Nanobody designs against a Bacteroidota MoxR-like ATPase

Target sequence: MVSKIIVEQHLLKYIAELIVATRSNRFLYLGASPRASISILKASKAFAAMAGRDFVTPEDIKRAVTPVLHHRVIVTPEREMEGVTSKQIINQIIETVEIPR

Starting nanobody, numbered sequentially along the chain: QVQLVESGGGLVQAGGSLRLSCAASGYTDGIIYMGWFRQAPGKEREGVAAMIISDGSPLYADSVKGRFTISRDKGKNTVYLQMDSLKPEDTATYYCAALIGGPDDEVYEQWGQGTQVTVSS

Backbone model:
């Protein structure tokens, strides 16, 4: 069921750019692994299925990023001691990374 | 492994209300969402409502917006579906479902046993 959900190629690129952004963010000691893109894709398809669609939208991806990734990145010790959470950093990344054309 | 225990189904007249609950136990840190799907006889299973656990935001199918409300019990891994203004077309088996991110980049679904909701006209 979920495996038949259509994902346009520009959205696959968007997922990849989100992962790259976690790996270049200075507040993250360890960004998400490239394999986490598969996890985001699977979760995005699940959100599409919940909505009764057979295709993924950018909103499905945005909904999936934080829940999938917040346990898979590591905040720098300095920012962690200041109370900055992985959820906060990931949400900022979502706000700044543009959906490719 | 996550286990889901659901309750709250039953028979109700059109216009009435029911509340479903679903409690998760086991490895709950990886839960991405908890929510409900439903399946009426002869129809495909369809999504109803979900709660994204990381931020508590709800997601609703268009057919139930304004009538159903998903919520959760803070301090417990329990979600509730308040179903108001029920219609005969809401009659279905309602399944609690969770989307789970596993430790090795797995993403998988866990399902409850289902509870029957019957709305008489």

All structures were modeled rather than measured, so every effect on binding is a prediction.

Design 1. Y33W+E109D changed the binder's Y33 in CDR1, which lay against target F47 and M50, and E109 in CDR3, which grazed target A46. The predicted interface was far poorer than that of the starting design, which remained the incumbent. No reliable binding pose emerged. Tryptophan may have been too bulky beside F47 and M50, though neither swap was tested alone.

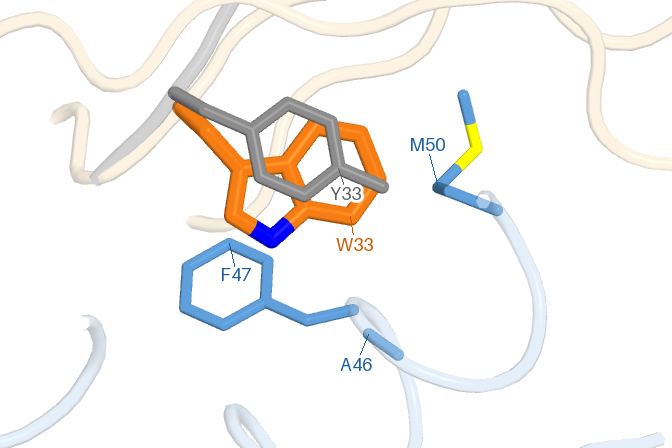
Y33W near target A46, F47 and M50, with the old side chain gray, the new one orange and target residues blue. Dashes in these pictures mark polar contacts in a single prediction; the text follows the consensus of the predictions, so the two can differ.

Design 2. S54D+G102R replaced S54 in CDR2, which touched target P67 and made a backbone hydrogen bond to K87, and G102 in CDR3, whose backbone bonded to target R72. Modeled binding appeared unaffected, and neither swap was kept. D54 formed a salt bridge with K87 but left P67, perhaps an even trade. R102 retained the backbone bond, which needs no particular side chain.

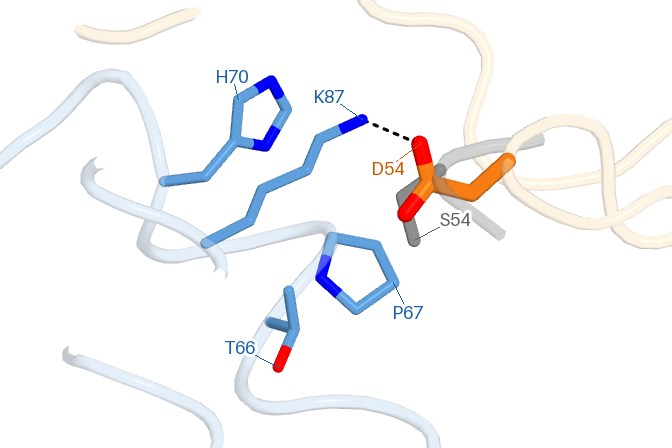
S54D near target T66, P67, H70 and K87.

Design 3. Y33S+S54T shrank the ring that met target F47 and M50 and added a methyl group beside target P67. For predicted binding, the pair was highly beneficial, and it became the incumbent. S33 only brushed F47 and M50, while T54 kept P67 without the K87 bond. Elsewhere, binder F37 reached target A49, and binder P58 and D105 gained hydrogen bonds to target R63 and S33, respectively. Removing the tyrosine may have let the binder settle closer, although the credit belonged to the pair.

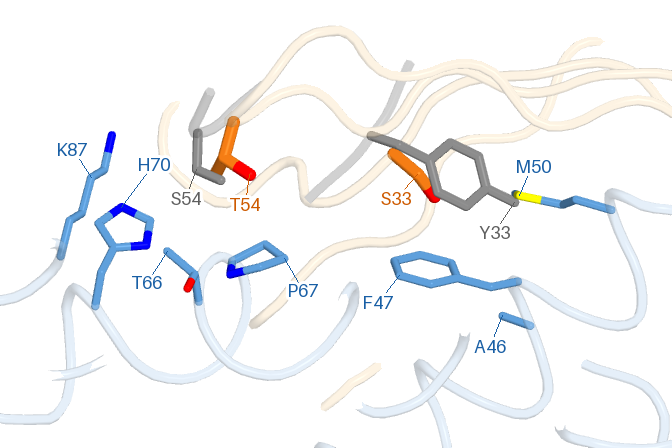
Y33S+S54T near target F47, M50, P67 and K87.

Design 4. G101L+D105F altered CDR3. G101 had no lasting contact, whereas D105 touched target R35 and A36, hydrogen-bonded to S33 and S39, and formed a salt bridge with R72. The swaps seemed to enhance predicted affinity and were carried forward. L101 lay against target V68 and R72. F105 covered target S33, A36 and R72, keeping the backbone bond to S39, and binder D104 paired with target R35. The added nonpolar contact and new salt bridge plausibly outweighed the lost polar bonds.

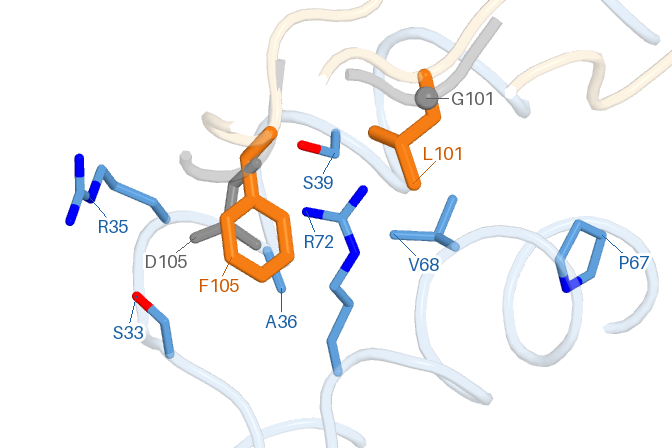
G101L+D105F near target R35, A36, V68 and R72.

Design 5. S33T+P58Y enlarged two lightly engaged binder residues, S33 near target F47 and M50, and P58 in CDR2 near target R63. With these swaps, affinity was expected to fall, so the incumbent stood. T33 pressed on F47 and M50, Y58 still only skimmed R63, and binder D104 lost its salt bridge. Crowding at position 33 or the loss of proline's rigidity could have been responsible.

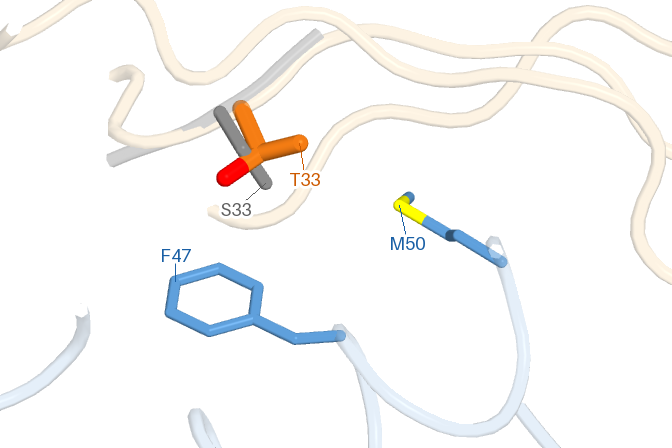
S33T beside target F47 and M50.

Design 6. L59F+F105M changed L59 in CDR2, which rested on target F47 and R63, and F105, which covered target S33, A36 and R72. The predicted interface was about equal to the incumbent's, and the pair was set aside. F59 additionally reached target M50 and A51. M105 kept A36, R72 and the backbone bond to S39, but binder D104 lost its salt bridge. Gains and losses may have canceled.

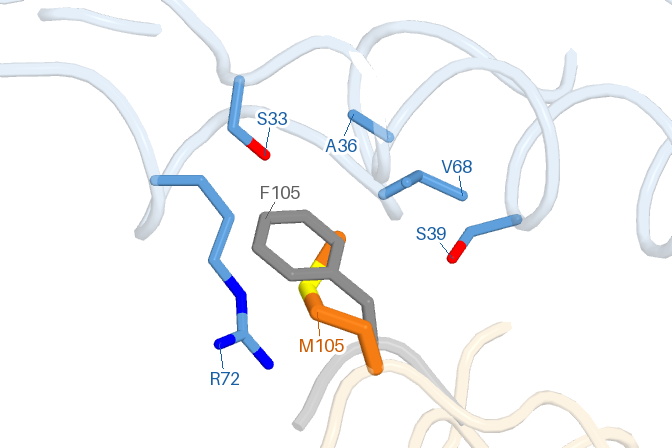
F105M near target S33, A36, S39 and R72.

Design 7. S33K+F105M put lysine in place of the binder's serine bordering target F47 and M50, and again replaced the ring against target A36 and R72. Modeled binding appeared greatly diminished, and both swaps were dropped. The model found no convincing pose. Since design 6 had tolerated M105, the likelier cause was K33, a long, charged side chain facing a tight nonpolar patch.

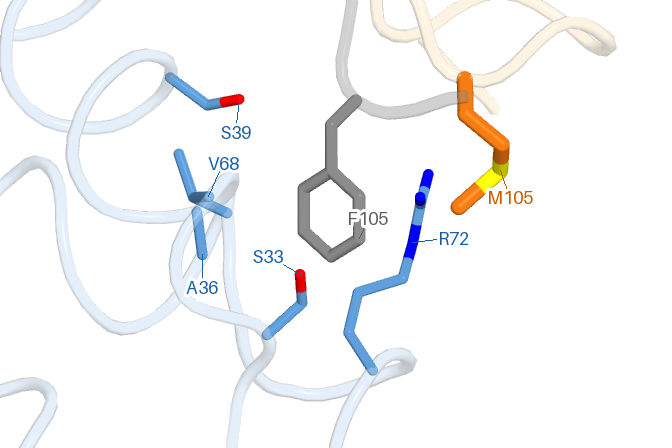
F105M near target A36, S39 and R72, with the variant laid onto the earlier design's pose.

Design 8. L101G+V107F removed the leucine on target V68 and R72 and enlarged V107 in CDR3, which touched target S39 and K42. For predicted binding, the pair was harmful, and the incumbent stayed. G101 held no stable contact, while F107 added target A43. Either the missing leucine or a ring too large for that stretch of helix could have explained the decline.

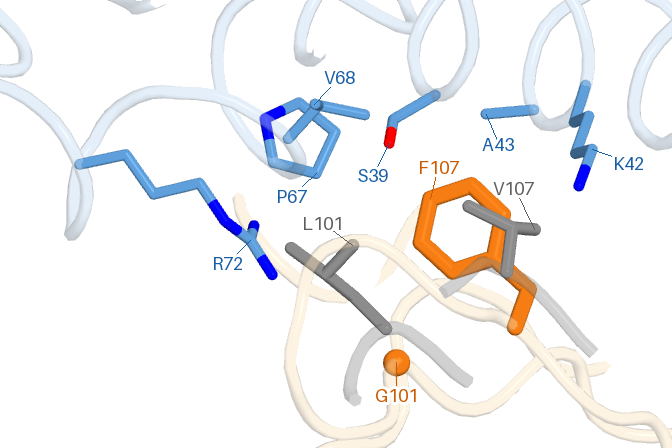
L101G+V107F near target S39, K42, V68 and R72.

Design 9. T54I+E109F made two binder positions hydrophobic. T54 had touched target P67, and E109 had no consistent partner. The swaps seemed to raise predicted affinity, giving a new incumbent. I54 spread across target T66, P67, H70 and K87, and F109 settled on target A46 and M50, although binder I32 lost target F47. Both swaps probably buried more nonpolar surface, but their shares were not separated.

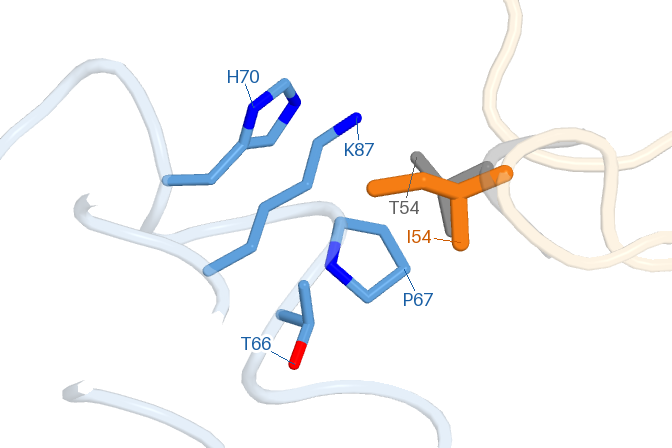
T54I near target T66, P67, H70 and K87.

Design 10. L59Y+A97Y introduced tyrosines at L59, against target F47 and R63, and at A97 in CDR3, barely reaching target M50. Affinity was expected to fall sharply, and neither was adopted. Y59 touched only target A51, and Y97 lay on M50. In the framework, binder F37 lost target A49, and V48 lost its backbone hydrogen bond with M50. As design 6 had accepted a ring at 59, the added hydroxyl or the bulk at 97 may have pried the framework away.

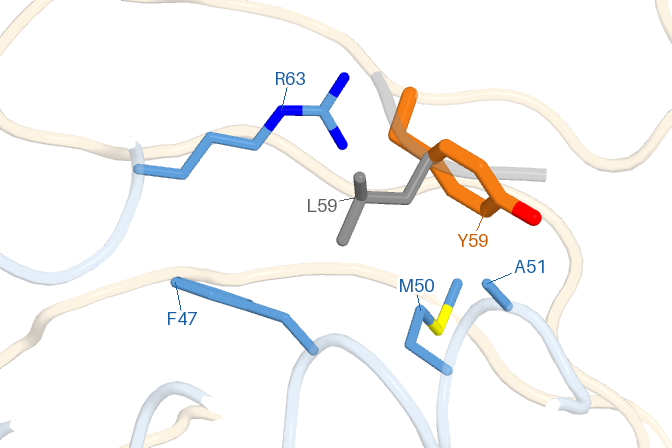
L59Y near target F47, M50, A51 and R63.

Design 11. I52V+F105L trimmed I52 in CDR2, on target F47 and R63, and F105, by then on target S33, R35, A36 and R72. The predicted interface roughly matched that of the incumbent, which was retained. V52 kept both partners, and L105 kept R35, R72 and the backbone bond to S39. Smaller hydrophobic side chains apparently sufficed.

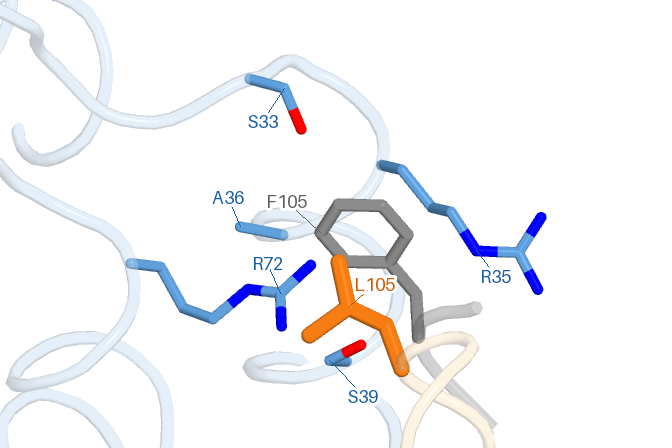
F105L near target R35, A36, S39 and R72.

Design 12. G102V+F105Y added a side chain where the binder's backbone bonded to target R72, and a hydroxyl to the ring against target S33, R35, A36 and R72. Modeled binding appeared unchanged, so the incumbent remained. Both positions preserved their contacts, and binder P103 gained a backbone bond to R72. The loop seemed to have room for both additions without profiting from them.

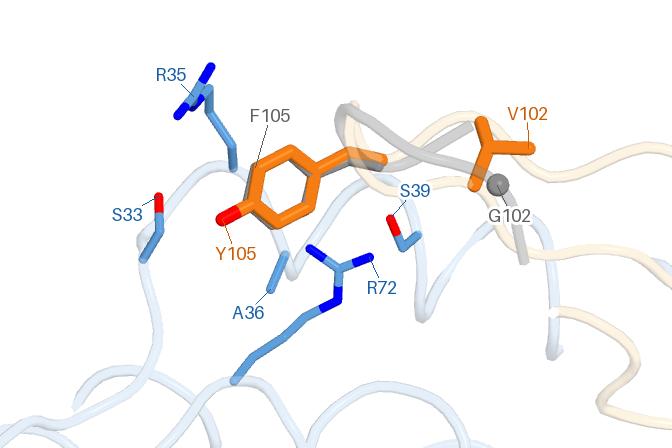
G102V+F105Y near target R35, A36, S39 and R72.

Design 13. L101G+F105D reversed design 4, removing the leucine on target V68 and R72 and the ring on target S33, R35, A36 and R72. For predicted binding, this was inconsequential, and the incumbent kept L101 and F105. G101 had no persistent contact. D105 took over the R35 salt bridge from binder D104, touched target I38 and made a backbone bond to K42, while D104's backbone bonded to target S39. This rearrangement may have compensated, suggesting that the earlier gain depended on context and that F107 was the likelier burden in design 8.

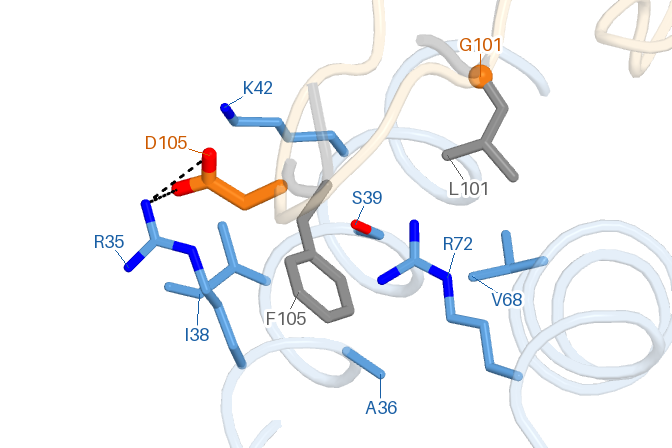
L101G+F105D near target R35, I38, K42 and R72.

Design 14. F105K+F109G replaced two binder rings, the first beside target R35 and R72, the second on target A46 and M50. The swaps seemed to diminish predicted affinity severely and were discarded. K105 still touched R72 and made backbone bonds to it and S39, but G109 had no dependable contact, and binder D104 lost its salt bridge. Positive charge between two arginines and an uncovered hydrophobic patch were both plausible costs.

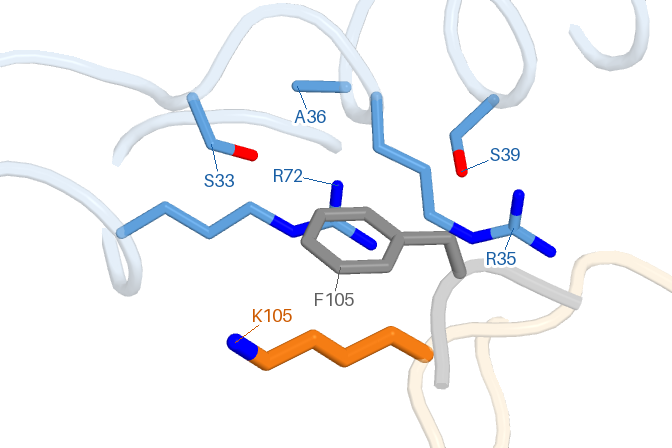
F105K near target R35, A36, S39 and R72.

Design 15. L99V+L101I changed two CDR3 leucines, L99 on target A43, A46 and F47, and L101 on target V68 and R72. Affinity was expected to hold steady, and the incumbent was unchanged. V99 touched A46 and M50, I101 kept the leucine's partners, and binder I32 regained target F47. These sites apparently accepted differently branched hydrophobic side chains.

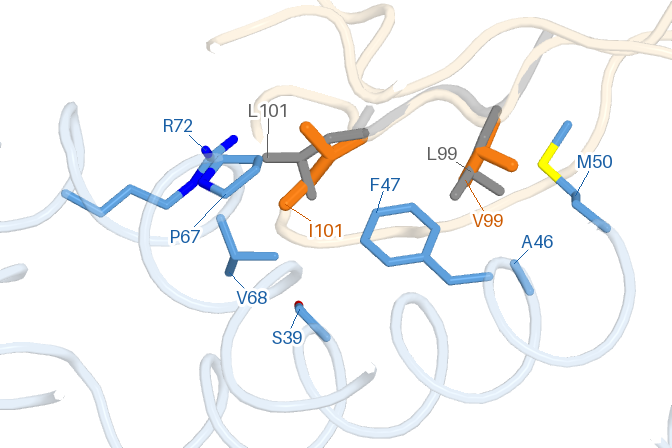
L99V+L101I near target A46, F47, V68 and R72.

Design 16. A50I+D104N changed the binder's A50 in CDR2, against target M50, and D104, which formed the salt bridge with target R35. The predicted interface was far weaker than the incumbent's, and the pair was rejected. I50 reached target F47 as well as M50, while N104 scarcely met R35. The framework contacts lost in design 10 disappeared again, as did binder L59's contact with F47. Because design 6 had lost the salt bridge without net cost, crowding by I50 was the stronger suspect.

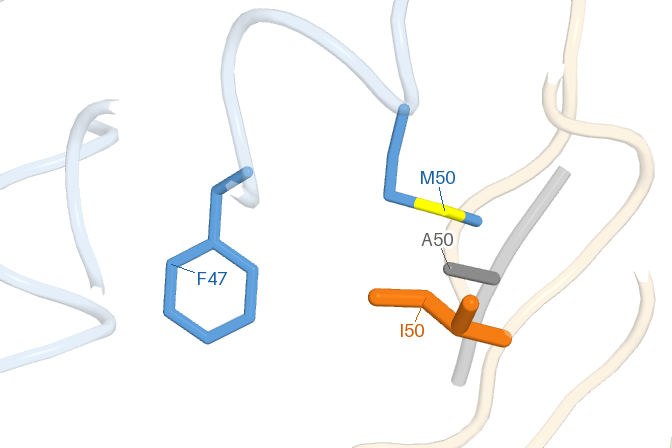
A50I beside target F47 and M50.

Design 17. G35F+L99R replaced G35 in CDR1, just touching target M50, and L99, on target A43, A46 and F47. Modeled binding appeared much reduced, and the incumbent stood. The binder took a different pose, with F35 on target P77, E80 and M81, and R99 touching I74 and forming a salt bridge with E80. The original site probably could not accommodate the added bulk, the charge, or both.

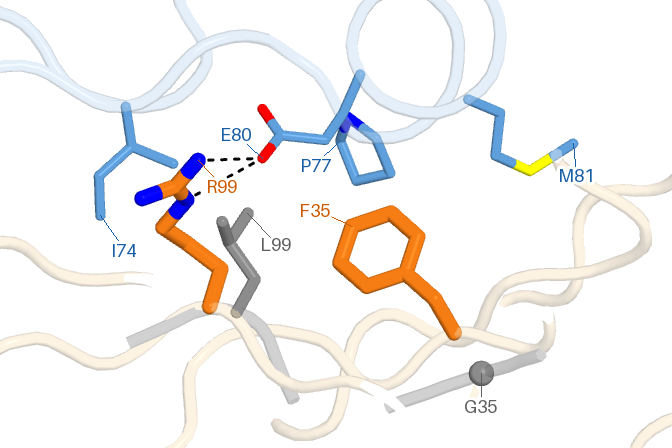
G35F+L99R near target I74, P77, E80 and M81, with the old binder laid onto the new pose.

Design 9 was the best overall, carrying Y33S+S54I+G101L+D105F+E109F relative to the start. Its interface was modeled with confidence, and its predicted binding was far better than the starting design's.

Final sequence: QVQLVESGGGLVQAGGSLRLSCAASGYTDGIISMGWFRQAPGKEREGVAAMIIIDGSPLYADSVKGRFTISRDKGKNTVYLQMDSLKPEDTATYYCAALILGPDFEVYFQWGQGTQVTVSS

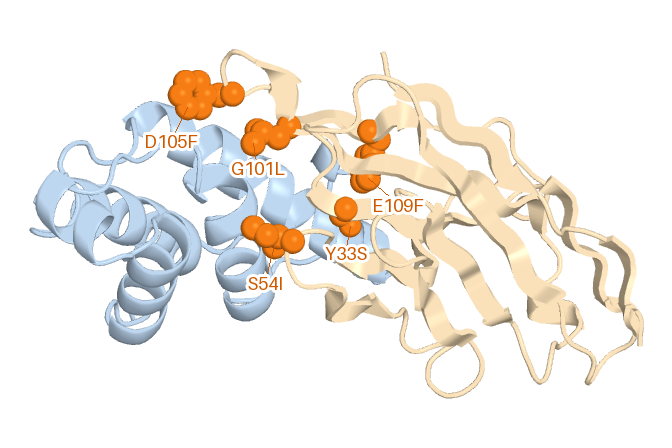
The whole final complex, with the target pale blue, the binder pale orange and side chains differing from the start as orange spheres.

The predictions favored a close, nonpolar fit around target A46, F47 and M50. Binder F37, I52, L59, L99 and F109 supplied the hydrophobic contact, while the backbones of binder G47 and V48 bonded to target A49 and M50. Small residues were preferred at binder positions 33, 35, 50 and 97, where every enlargement, always paired with another swap, accompanied a poorer prediction. Isoleucine at 54 suited the patch around target P67.

Near target R35, S39 and R72, the models favored backbone hydrogen bonds from CDR3 and an aspartate to pair with R35. Position 105 accepted F, Y, L or M, and even D alongside G101. Leucine or isoleucine fitted 101, and valine suited 107. The features to avoid, by these predictions, were extra bulk in the small positions facing target M50, possibly a ring at 107, and positive charge at binder positions 33, 99 and 105.